Substitutions in a minibinder against a peptidase S9 domain protein

The target is a peptidase S9 prolyl oligopeptidase catalytic domain-containing protein from leotiomyceta.

Target sequence: MVKYAVDKYGGDSEKVFVTGSSSGAMMTQVMAGAYPDVFKAASAYSGVPDGCFFVQGATATQDPPGWNNACANGQTTKTAQQWGDATRGYFPGYNGTRPRMLIWHGTADNTLRYPNYQESLKQWSNVLGLTTSKTASNTPQSGYTQTIYGDGDSNTAKLVGYSGQGVGHTVPVHESADIAFFGI

Starting binder sequence: MLEKLKKIFKKYVKSFNLGDDSAAIIIFKTSDDKAVVLISEPNKFADKIKKKLKEKYKNVTVFDSEGKEIS

Folding the sequences together gives this model.
């Protein structure tokens, strides 16, 4: 259905983007990992690492499992290599360009707890081959810490994270930042 | 491929509705002033993204998760 709509309306396949909040952010990270040849960039608010909710042995295209308490509570930790290998395993053999990633999370999230932000950045830095980062306080607003991985700025870097001190599960939407990050 | 994405998109987001603003949006930028948007749930999160795109582009066509055009 969606593929048919895209074909019918005539889109540039390299200008496809995904963004989501909460369970939509989980799906956003899954889609970016499983369909790296479709999505140019993604923005996820209050999500979990790609594959974190999946049961062992599940693939990105299977129906999602039920609720995963260990993941939701921020108790699922892996090395950058382990997280990166998990994402690469959802499209074996893919060696092309992967989506640029923008990750938002509040430190006071009691639904999908904050360690998921740290694990997501660890995961995507490995997937995207990024070994350096820099931070800025009070960016984009008071109480937020911006982390930029690799070369570029908030709109051109391959991986950017925003951590909101004291922000809960519903991170205020920064739609202008999302659109600027997508380059549209 | 996008049919697989839509199937996962629809079931995944609807299965784990974790708050008032739980949604996913796929944006297909089709030309300088056109976009096609697929929204999993018509909520405040999706609305903010949709409104921003409509402020910026002349022609923004929006579909729900069933493929029905909405405003």
């Amino acid at each position: 259905m969606v593929k048919y709509a895209v074909d019918k309306y005539g889109g540039d396949s390299e200008k496809v983007f995904v963004t989501g909040s909460s369970s939509g952010a989980m799906m956003t990270q899954v889609m970016a990992g499983a369909y790296p040849d479709v999505f140019k960039a993604a923005s996820a608010y209050s999500g979990v690492p790609d594959g974190c909710f999946f049961v062992q042995g599940a693939t990105a295209t299977q129906d999602p499992p039920g609720w995963n308490n260990a993941c939701a509570n921020g108790q699922t930790t892996k090395t950058a290599q382990q997280w990166g290998d998990a994402t690469r395993g959802y499209f074996p053999g893919y060696n092309g360009t992967r989506p640029r990633m923008l990750i938002w999370h509040g430190t006071a999230d009691n639904t999908l707890r904050y360690p998921n932000y740290q694990e997501s950045l660890k995961q995507w830095s490995n997937v995207l081959g990024l070994t350096t980062s820099k931070t800025a306080s009070n960016t984009p607003q008071s109480g937020y810490t911006q982390t930029i991985y690799g070369d570029g700025d908030s709109n051109t870097a391959k991986l950017v994270g925003y951590s909101g001190q004291g922000v809960g599960h519903t991170v205020p939407v920064h739609e202008s930042a999302d659109i600027a990050f997508f380059g549209i | 491929m996008l049919e697989k994405l839509k199937k996962i998109f629809k079931k995944y987001v609807k299965s784990f509705n974790l708050g008032d603003d739980s949604a996913a949006i796929i944006i297909f930028k089709t030309s300088d002033d056109k976009a096609v948007v697929l929204i999993s749930e018509p909520n405040k999160f999706a609305d903010k993204i949709k409104k921003k795109l409509k402020e910026k582009y002349k022609n923004v066509t929006v579909f729900d998760s069933e493929g029905k055009e909405i405003s």

All structures and outcomes here are computed predictions, not measurements.

Round 1. What does F16Y do? Binder F16, in the first helix, lies against target F53, G66 and W67 and makes a backbone hydrogen bond to target S23.

Result: The design ranks about level with the start, which remains the current lead. Y16 contacts target S23, M26, F53, P64 and W67 and hydrogen-bonds to the backbone of P65. Keeping an aromatic ring probably preserves the fit, with no evident net gain from the hydroxyl.

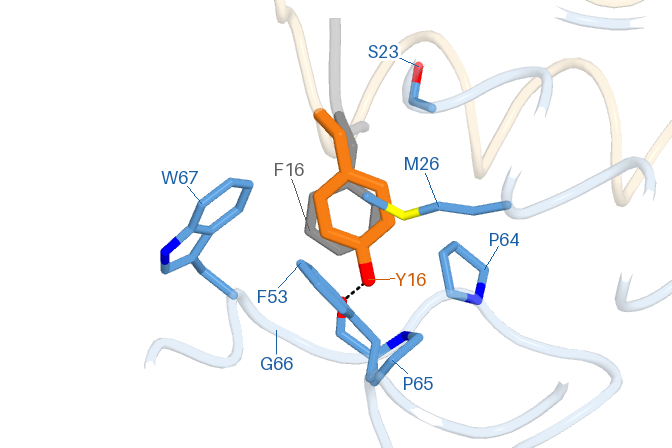
F16Y near target S23, F53, P65 and W67, with the old side chain gray, the new one orange and target residues blue. Each close-up shows one of several predicted models, with close polar atoms joined by dashes; the text goes by what most predictions agree on, which may be fewer bonds.

Round 2. How does S22D+I25V+T30V fare? Binder S22, in a loop, hydrogen-bonds to target S23. In the first strand, I25 contacts target T19 and pairs with its backbone, while T30 grazes target G10 and G11.

Result: The combination is predicted to improve binding and becomes the current lead. D22 keeps the bond to target S23 and adds bonds to the backbone of S23 and G24. V25 retains the backbone pairing, and V30 has no steady contact. A carboxylate suits backbone NH groups, which may explain the gain, although no substitution is tested alone.

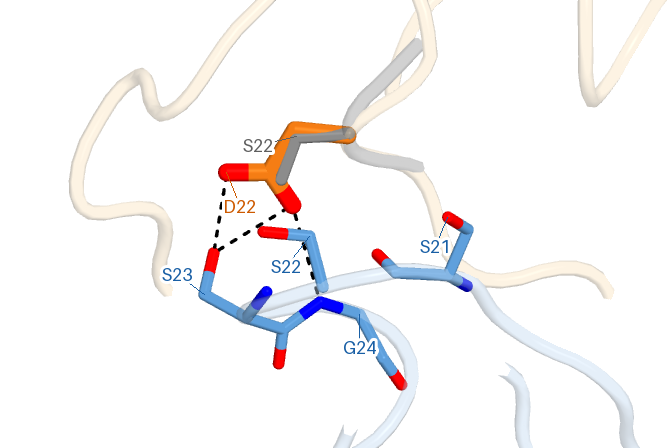
S22D beside target S21, S22, S23 and G24.

Round 3. What follows from K14R+F16Q+K52R? Binder K14 touches target P64, and F16 contacts target S23, M26, F53, G66 and W67. K52, in the second helix, rests on target E175 and hydrogen-bonds to S176.

Result: This design ranks lower and is set aside. R14 makes no steady contact, Q16 touches only target S23, and R52 keeps the bond to S176. Replacing a ring with a polar amide on a largely nonpolar patch is a plausible cause, but the other substitutions may contribute.

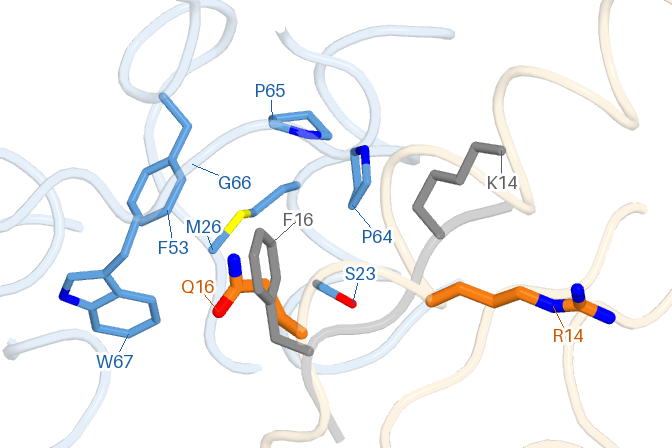
F16Q and K14R with target S23, M26, F53, P64 and W67.

Round 4. Does Y57F matter? Binder Y57, in the loop after the second helix, hydrogen-bonds to the backbone of I184, the target's C-terminal residue.

Result: Removing the hydroxyl is predicted to stabilize the complex, so Y57F joins the current lead. F57 only brushes target I184. Elsewhere, binder F16 leaves target S23, F53 and G66 for M27 and V30, and binder L18 reaches target G24. The lost bond appears dispensable, but the local contacts do not explain the gain.

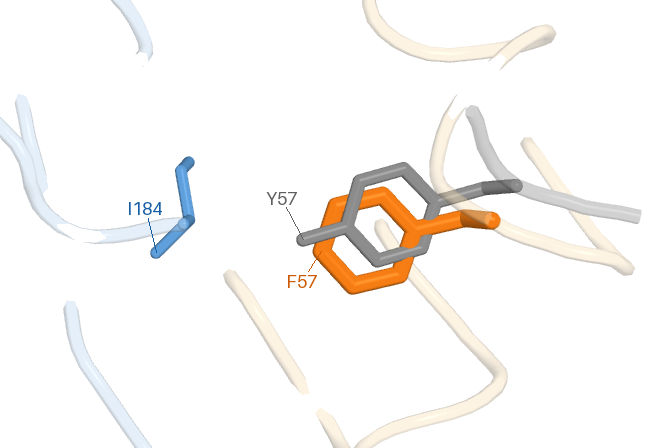
Y57F next to target I184.

Round 5. What happens with L18I+K48R+K52L? Binder L18, in a loop, sits on target S23 and G24. In the second helix, K48 contacts target V173 and E175, while K52 contacts target E175, S176 and I179 and hydrogen-bonds to S176.

Result: These substitutions are predicted to impair binding and are dropped. I18 trades target G24 for W67, T111, L112 and H169. R48 forms a salt bridge with target E175, and L52 keeps its neighbours without the hydrogen bond. In the first strand, binder I27 loses side-chain contact with target F17, and binder F28 with target E14. That loosening may outweigh the additions.

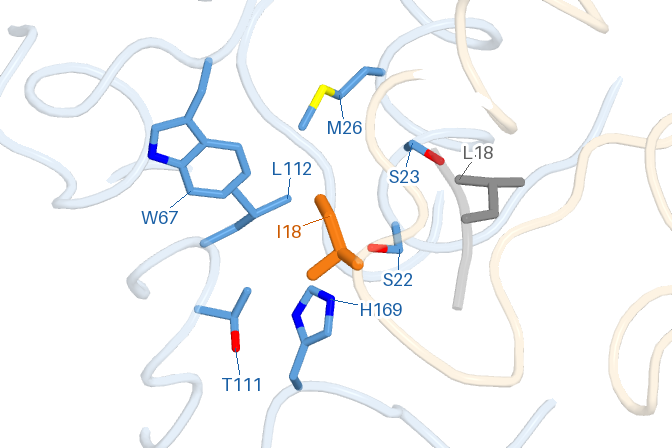
L18I with target S23, W67, T111, L112 and H169, the old binder laid onto the new pose.

Round 6. Where does D22Y+K29R+I49Y lead? Binder D22 hydrogen-bonds to target S22 and S23, K29 pairs its backbone with target K15, and I49, in the second helix, rests on target T19 and E175.

Result: The ranking is essentially unchanged, and the current lead stays. Y22 gives up the hydrogen bonds and lies on target S23, G24 and M27. R29 keeps the pairing and bonds to the backbone of target G10, G11 and S13, while Y49 bonds to target T19 and D178. Gains and losses may cancel.

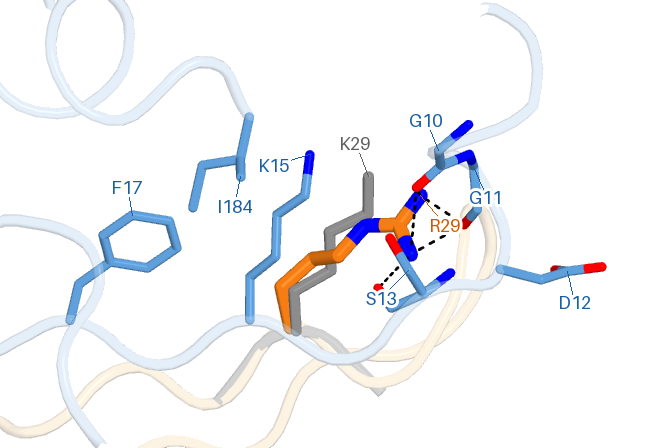
K29R with target G10, G11, S13, K15 and I184.

Round 7. What is the effect of K4S+S15G+A24E? In the first helix, binder K4 grazes target V38, and S15 grazes target D63 and P64. Binder A24, in the first strand, touches target M27.

Result: The variant ranks below the current lead. S4 has no steady contact, G15 hardly reaches target D63, and E24 lies against target G24 and M27. Binder F9 and V13 both lose target M27. A charge beside this methionine may be unwelcome, and glycine may also weaken the helix.

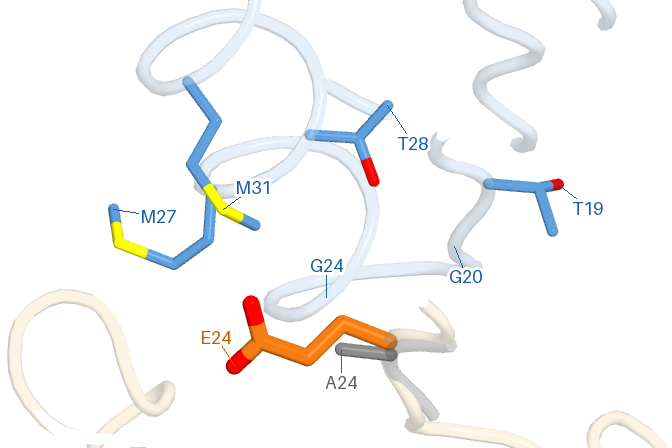
A24E among target T19, G20, G24, M27 and M31.

Round 8. What comes of L5M+D22H+F45I? Binder L5, in the first helix, touches target V16, and D22 hydrogen-bonds to target S22 and S23. F45, in the second helix, covers target T19, G20, S21, Y45 and V173.

Result: The set is predicted to destabilize the complex greatly and is discarded. The binder shifts, M5 moves to target M31, V38 and F39, H22 makes only faint contact, and I45 retains just target V173. Since D22 was also lost in round 6 without a net cost, the missing flat ring at 45 is a reasonable suspect, though unproven.

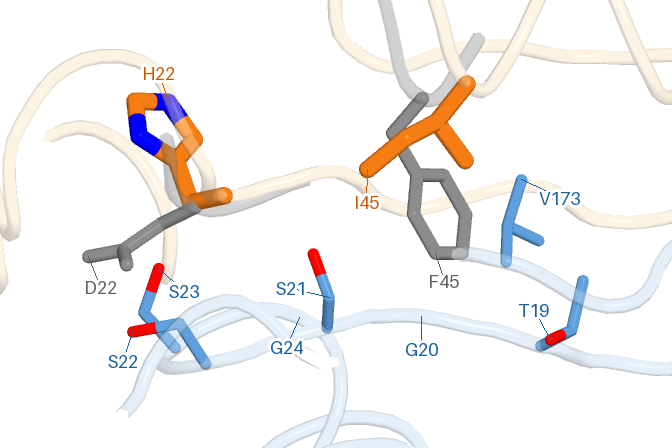
F45I and D22H with target T19, G20, S21, S23 and V173.

Round 9. What does K29L do by itself? Binder K29, in the first strand, pairs with the backbone of target K15.

Result: The design ranks far lower, and lysine stays. L29 keeps the pairing and contacts target K15, F17 and I184, but the binder shifts, with L5, F16 and L18 losing target V16, M26 and G24, respectively. Given that arginine was accommodated in round 6, this position may need a long, positively charged side chain.

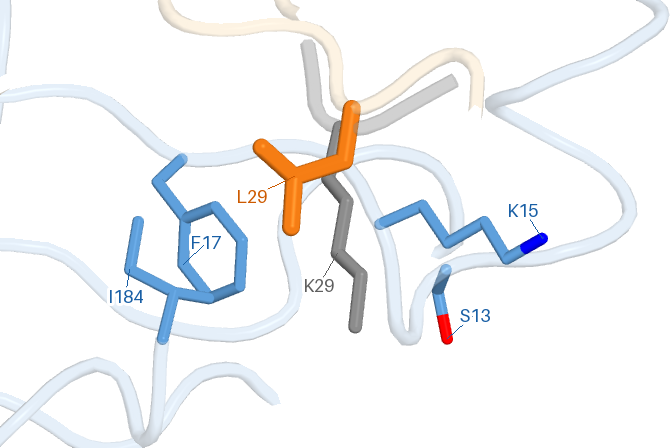
K29L beside target S13, K15, F17 and I184.

Round 10. How does K11M+I26M+F57L compare? Binder K11, in the first helix, has no steady contact. I26, in the first strand, sits against target V18 and F39, and F57 brushes target I184.

Result: Binding is predicted to be impaired, so the current lead holds. M11 reaches target D63 and P64, M26 adds target M31, and L57 rests on target I184. However, the pose changes, and binder L5, Y12 and V13 lose target V16, Y35 and M27, respectively. The new contacts seem to come at the expense of the first helix's fit.

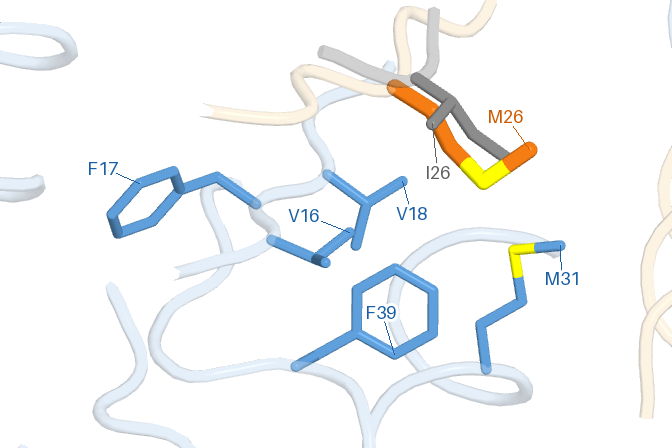
I26M with target V16, V18, M31 and F39.

Round 11. What about K11T+V13M+K56R? Binder K11 lacks a steady partner, its helix neighbour V13 touches target M27, and K56, in the second helix, touches target I179.

Result: A large drop in ranking rules this set out. T11 meets target P64, R56 bonds to the backbone of target I184, and M13 has no steady contact. The binder shifts, and its Y12 leaves target M31 and Y35. The longer side chain at 13 may fit poorly, but its effect is not isolated.

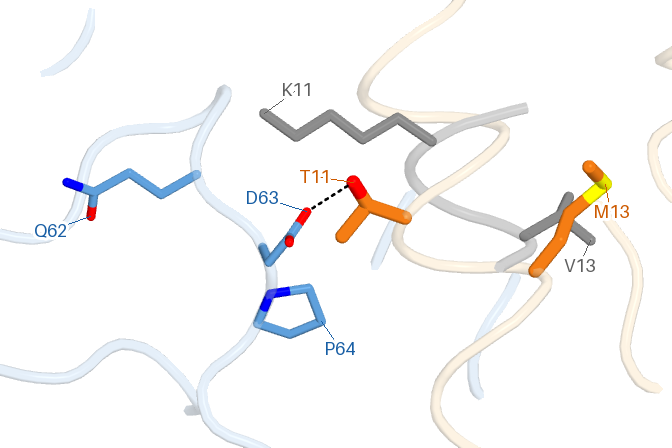
K11T and V13M with target Q62, D63 and P64, the old binder laid onto the new pose.

Round 12. What does F9Y+I26V+V30I bring? Binder F9, in the first helix, touches target M27. I26 contacts target V18 and F39, and V30 grazes target S13 and E14.

Result: Together they are predicted to impair binding severely and are not kept. Y9 still touches target M27, V26 loses target F39, and I30 reaches target Y9. The pose moves, again taking binder Y12 off target M31 and Y35. Both longer and shorter replacements at 26 have now accompanied a shift, hinting that isoleucine's shape matters, though other substitutions came with each.

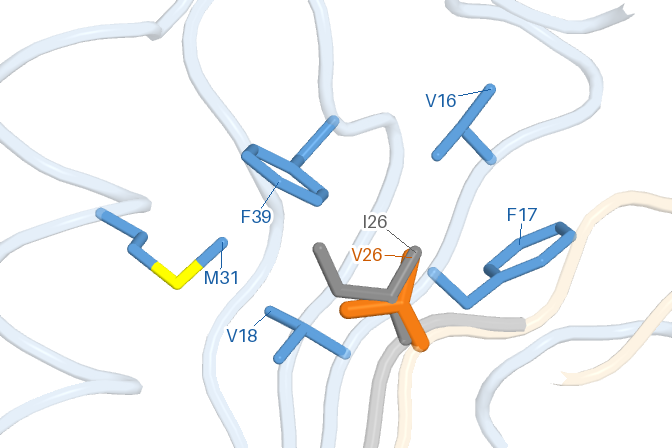
I26V near target V16, V18, M31 and F39.

Round 13. Does S15K+D47K+K52L make a difference? Binder S15 grazes target D63 and P64, and D47, in the second helix, has no steady contact. K52 lies on target E175, S176 and I179, hydrogen-bonding to S176.

Result: Predicted binding is about the same, leaving the current lead in place. K15 touches target D63, K47 remains free, and L52 keeps its neighbours but not the hydrogen bond. This suggests that K52L was not the main problem in round 5.

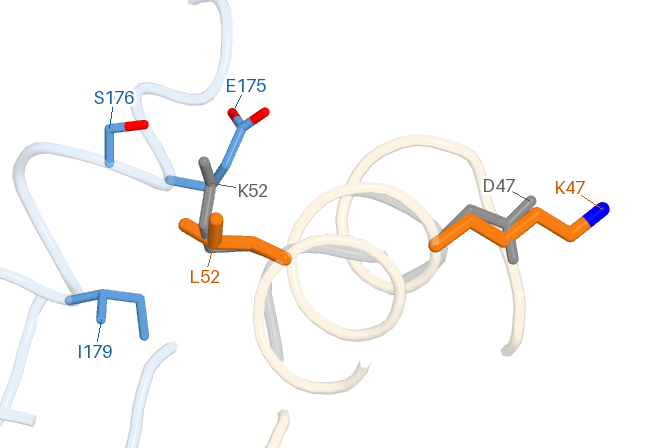
K52L and D47K with target E175, S176 and I179.

Round 14. What does K52Y do alone? Binder K52 still contacts target E175, S176 and I179, with its hydrogen bond to S176.

Result: The design ranks neither appreciably higher nor lower, so K52 remains. Y52 covers the same target residues without the bond. Apparently neither that bond nor the positive charge is essential here.

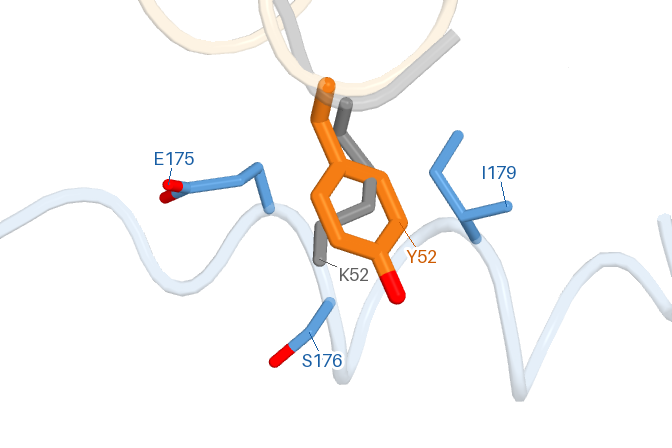
K52Y against target E175, S176 and I179.

Round 15. How is F16V received? In the current lead, binder F16 lies on target M26, M27 and V30.

Result: This single substitution is predicted to destabilize the complex sharply and is rejected. V16 contacts only target S23, with a backbone hydrogen bond, while binder V13 and A24 lose target M27. Valine is probably too small to cover the patch. Together with the tyrosine and glutamine variants, this points to a need for a large aromatic ring.

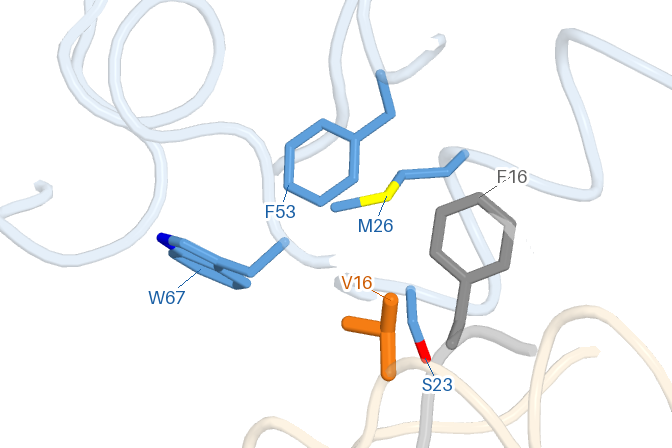
F16V with target S23, M26, F53 and W67, the old binder laid onto the new pose.

Round 16. What changes with I27Y? Binder I27, in the first strand, pairs with the backbone of target F17 and nestles against target F17 and F182.

Result: The variant ranks lower and is not adopted. Y27 keeps those contacts and adds target I179 and I184, but binder K29 loses its backbone pairing with target K15, and binder L53 loses target I179. The bulky ring probably crowds the site and loosens the end of the strand.

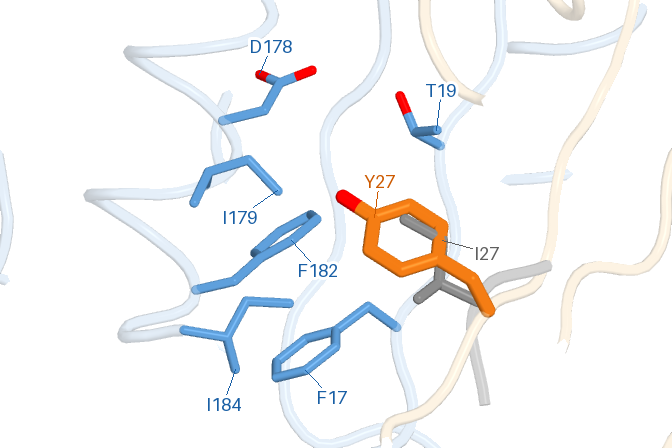
I27Y among target F17, T19, I179, F182 and I184.

The best design overall comes from round 4 and carries S22D+I25V+T30V+Y57F. It ranks far higher than the start, and its interface is predicted with confidence.

Final binder sequence: MLEKLKKIFKKYVKSFNLGDDDAAVIIFKVSDDKAVVLISEPNKFADKIKKKLKEKFKNVTVFDSEGKEIS

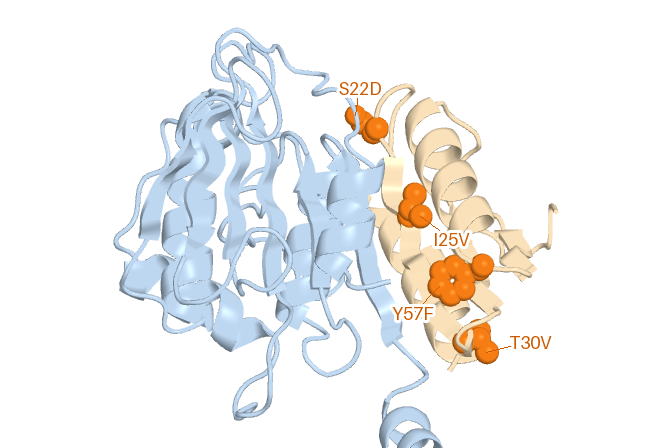
The whole final complex, with the target pale blue, the binder pale orange and side chains that differ from the start as orange spheres.

What does this target want? The predictions favor a binder strand whose A23, V25, I27 and K29 pair with the backbone of target S21, T19, F17 and K15. Along that strand, they favor isoleucine at 26 against target V18 and F39, isoleucine over tyrosine at 27, and lysine or perhaps arginine over leucine at 29. Aspartate at binder 22 appears to suit target S22 and S23, though it may be replaceable.

On one side of the strand, the modelled interface rests on binder F9, Y12, V13 and F16 covering the nonpolar surface around target M27, with an aromatic ring favored at 16. On the other, binder F45 spans target T19 to S21, Y45 and V173, and is probably best kept aromatic. Binder position 52 is tolerant, and phenylalanine is preferred to tyrosine at 57.

The predictions argue against a small side chain at binder 16, bulk at 27 and, less certainly, a charge at 24. Extra contacts tend not to pay when they loosen the strand pairing or displace the first helix.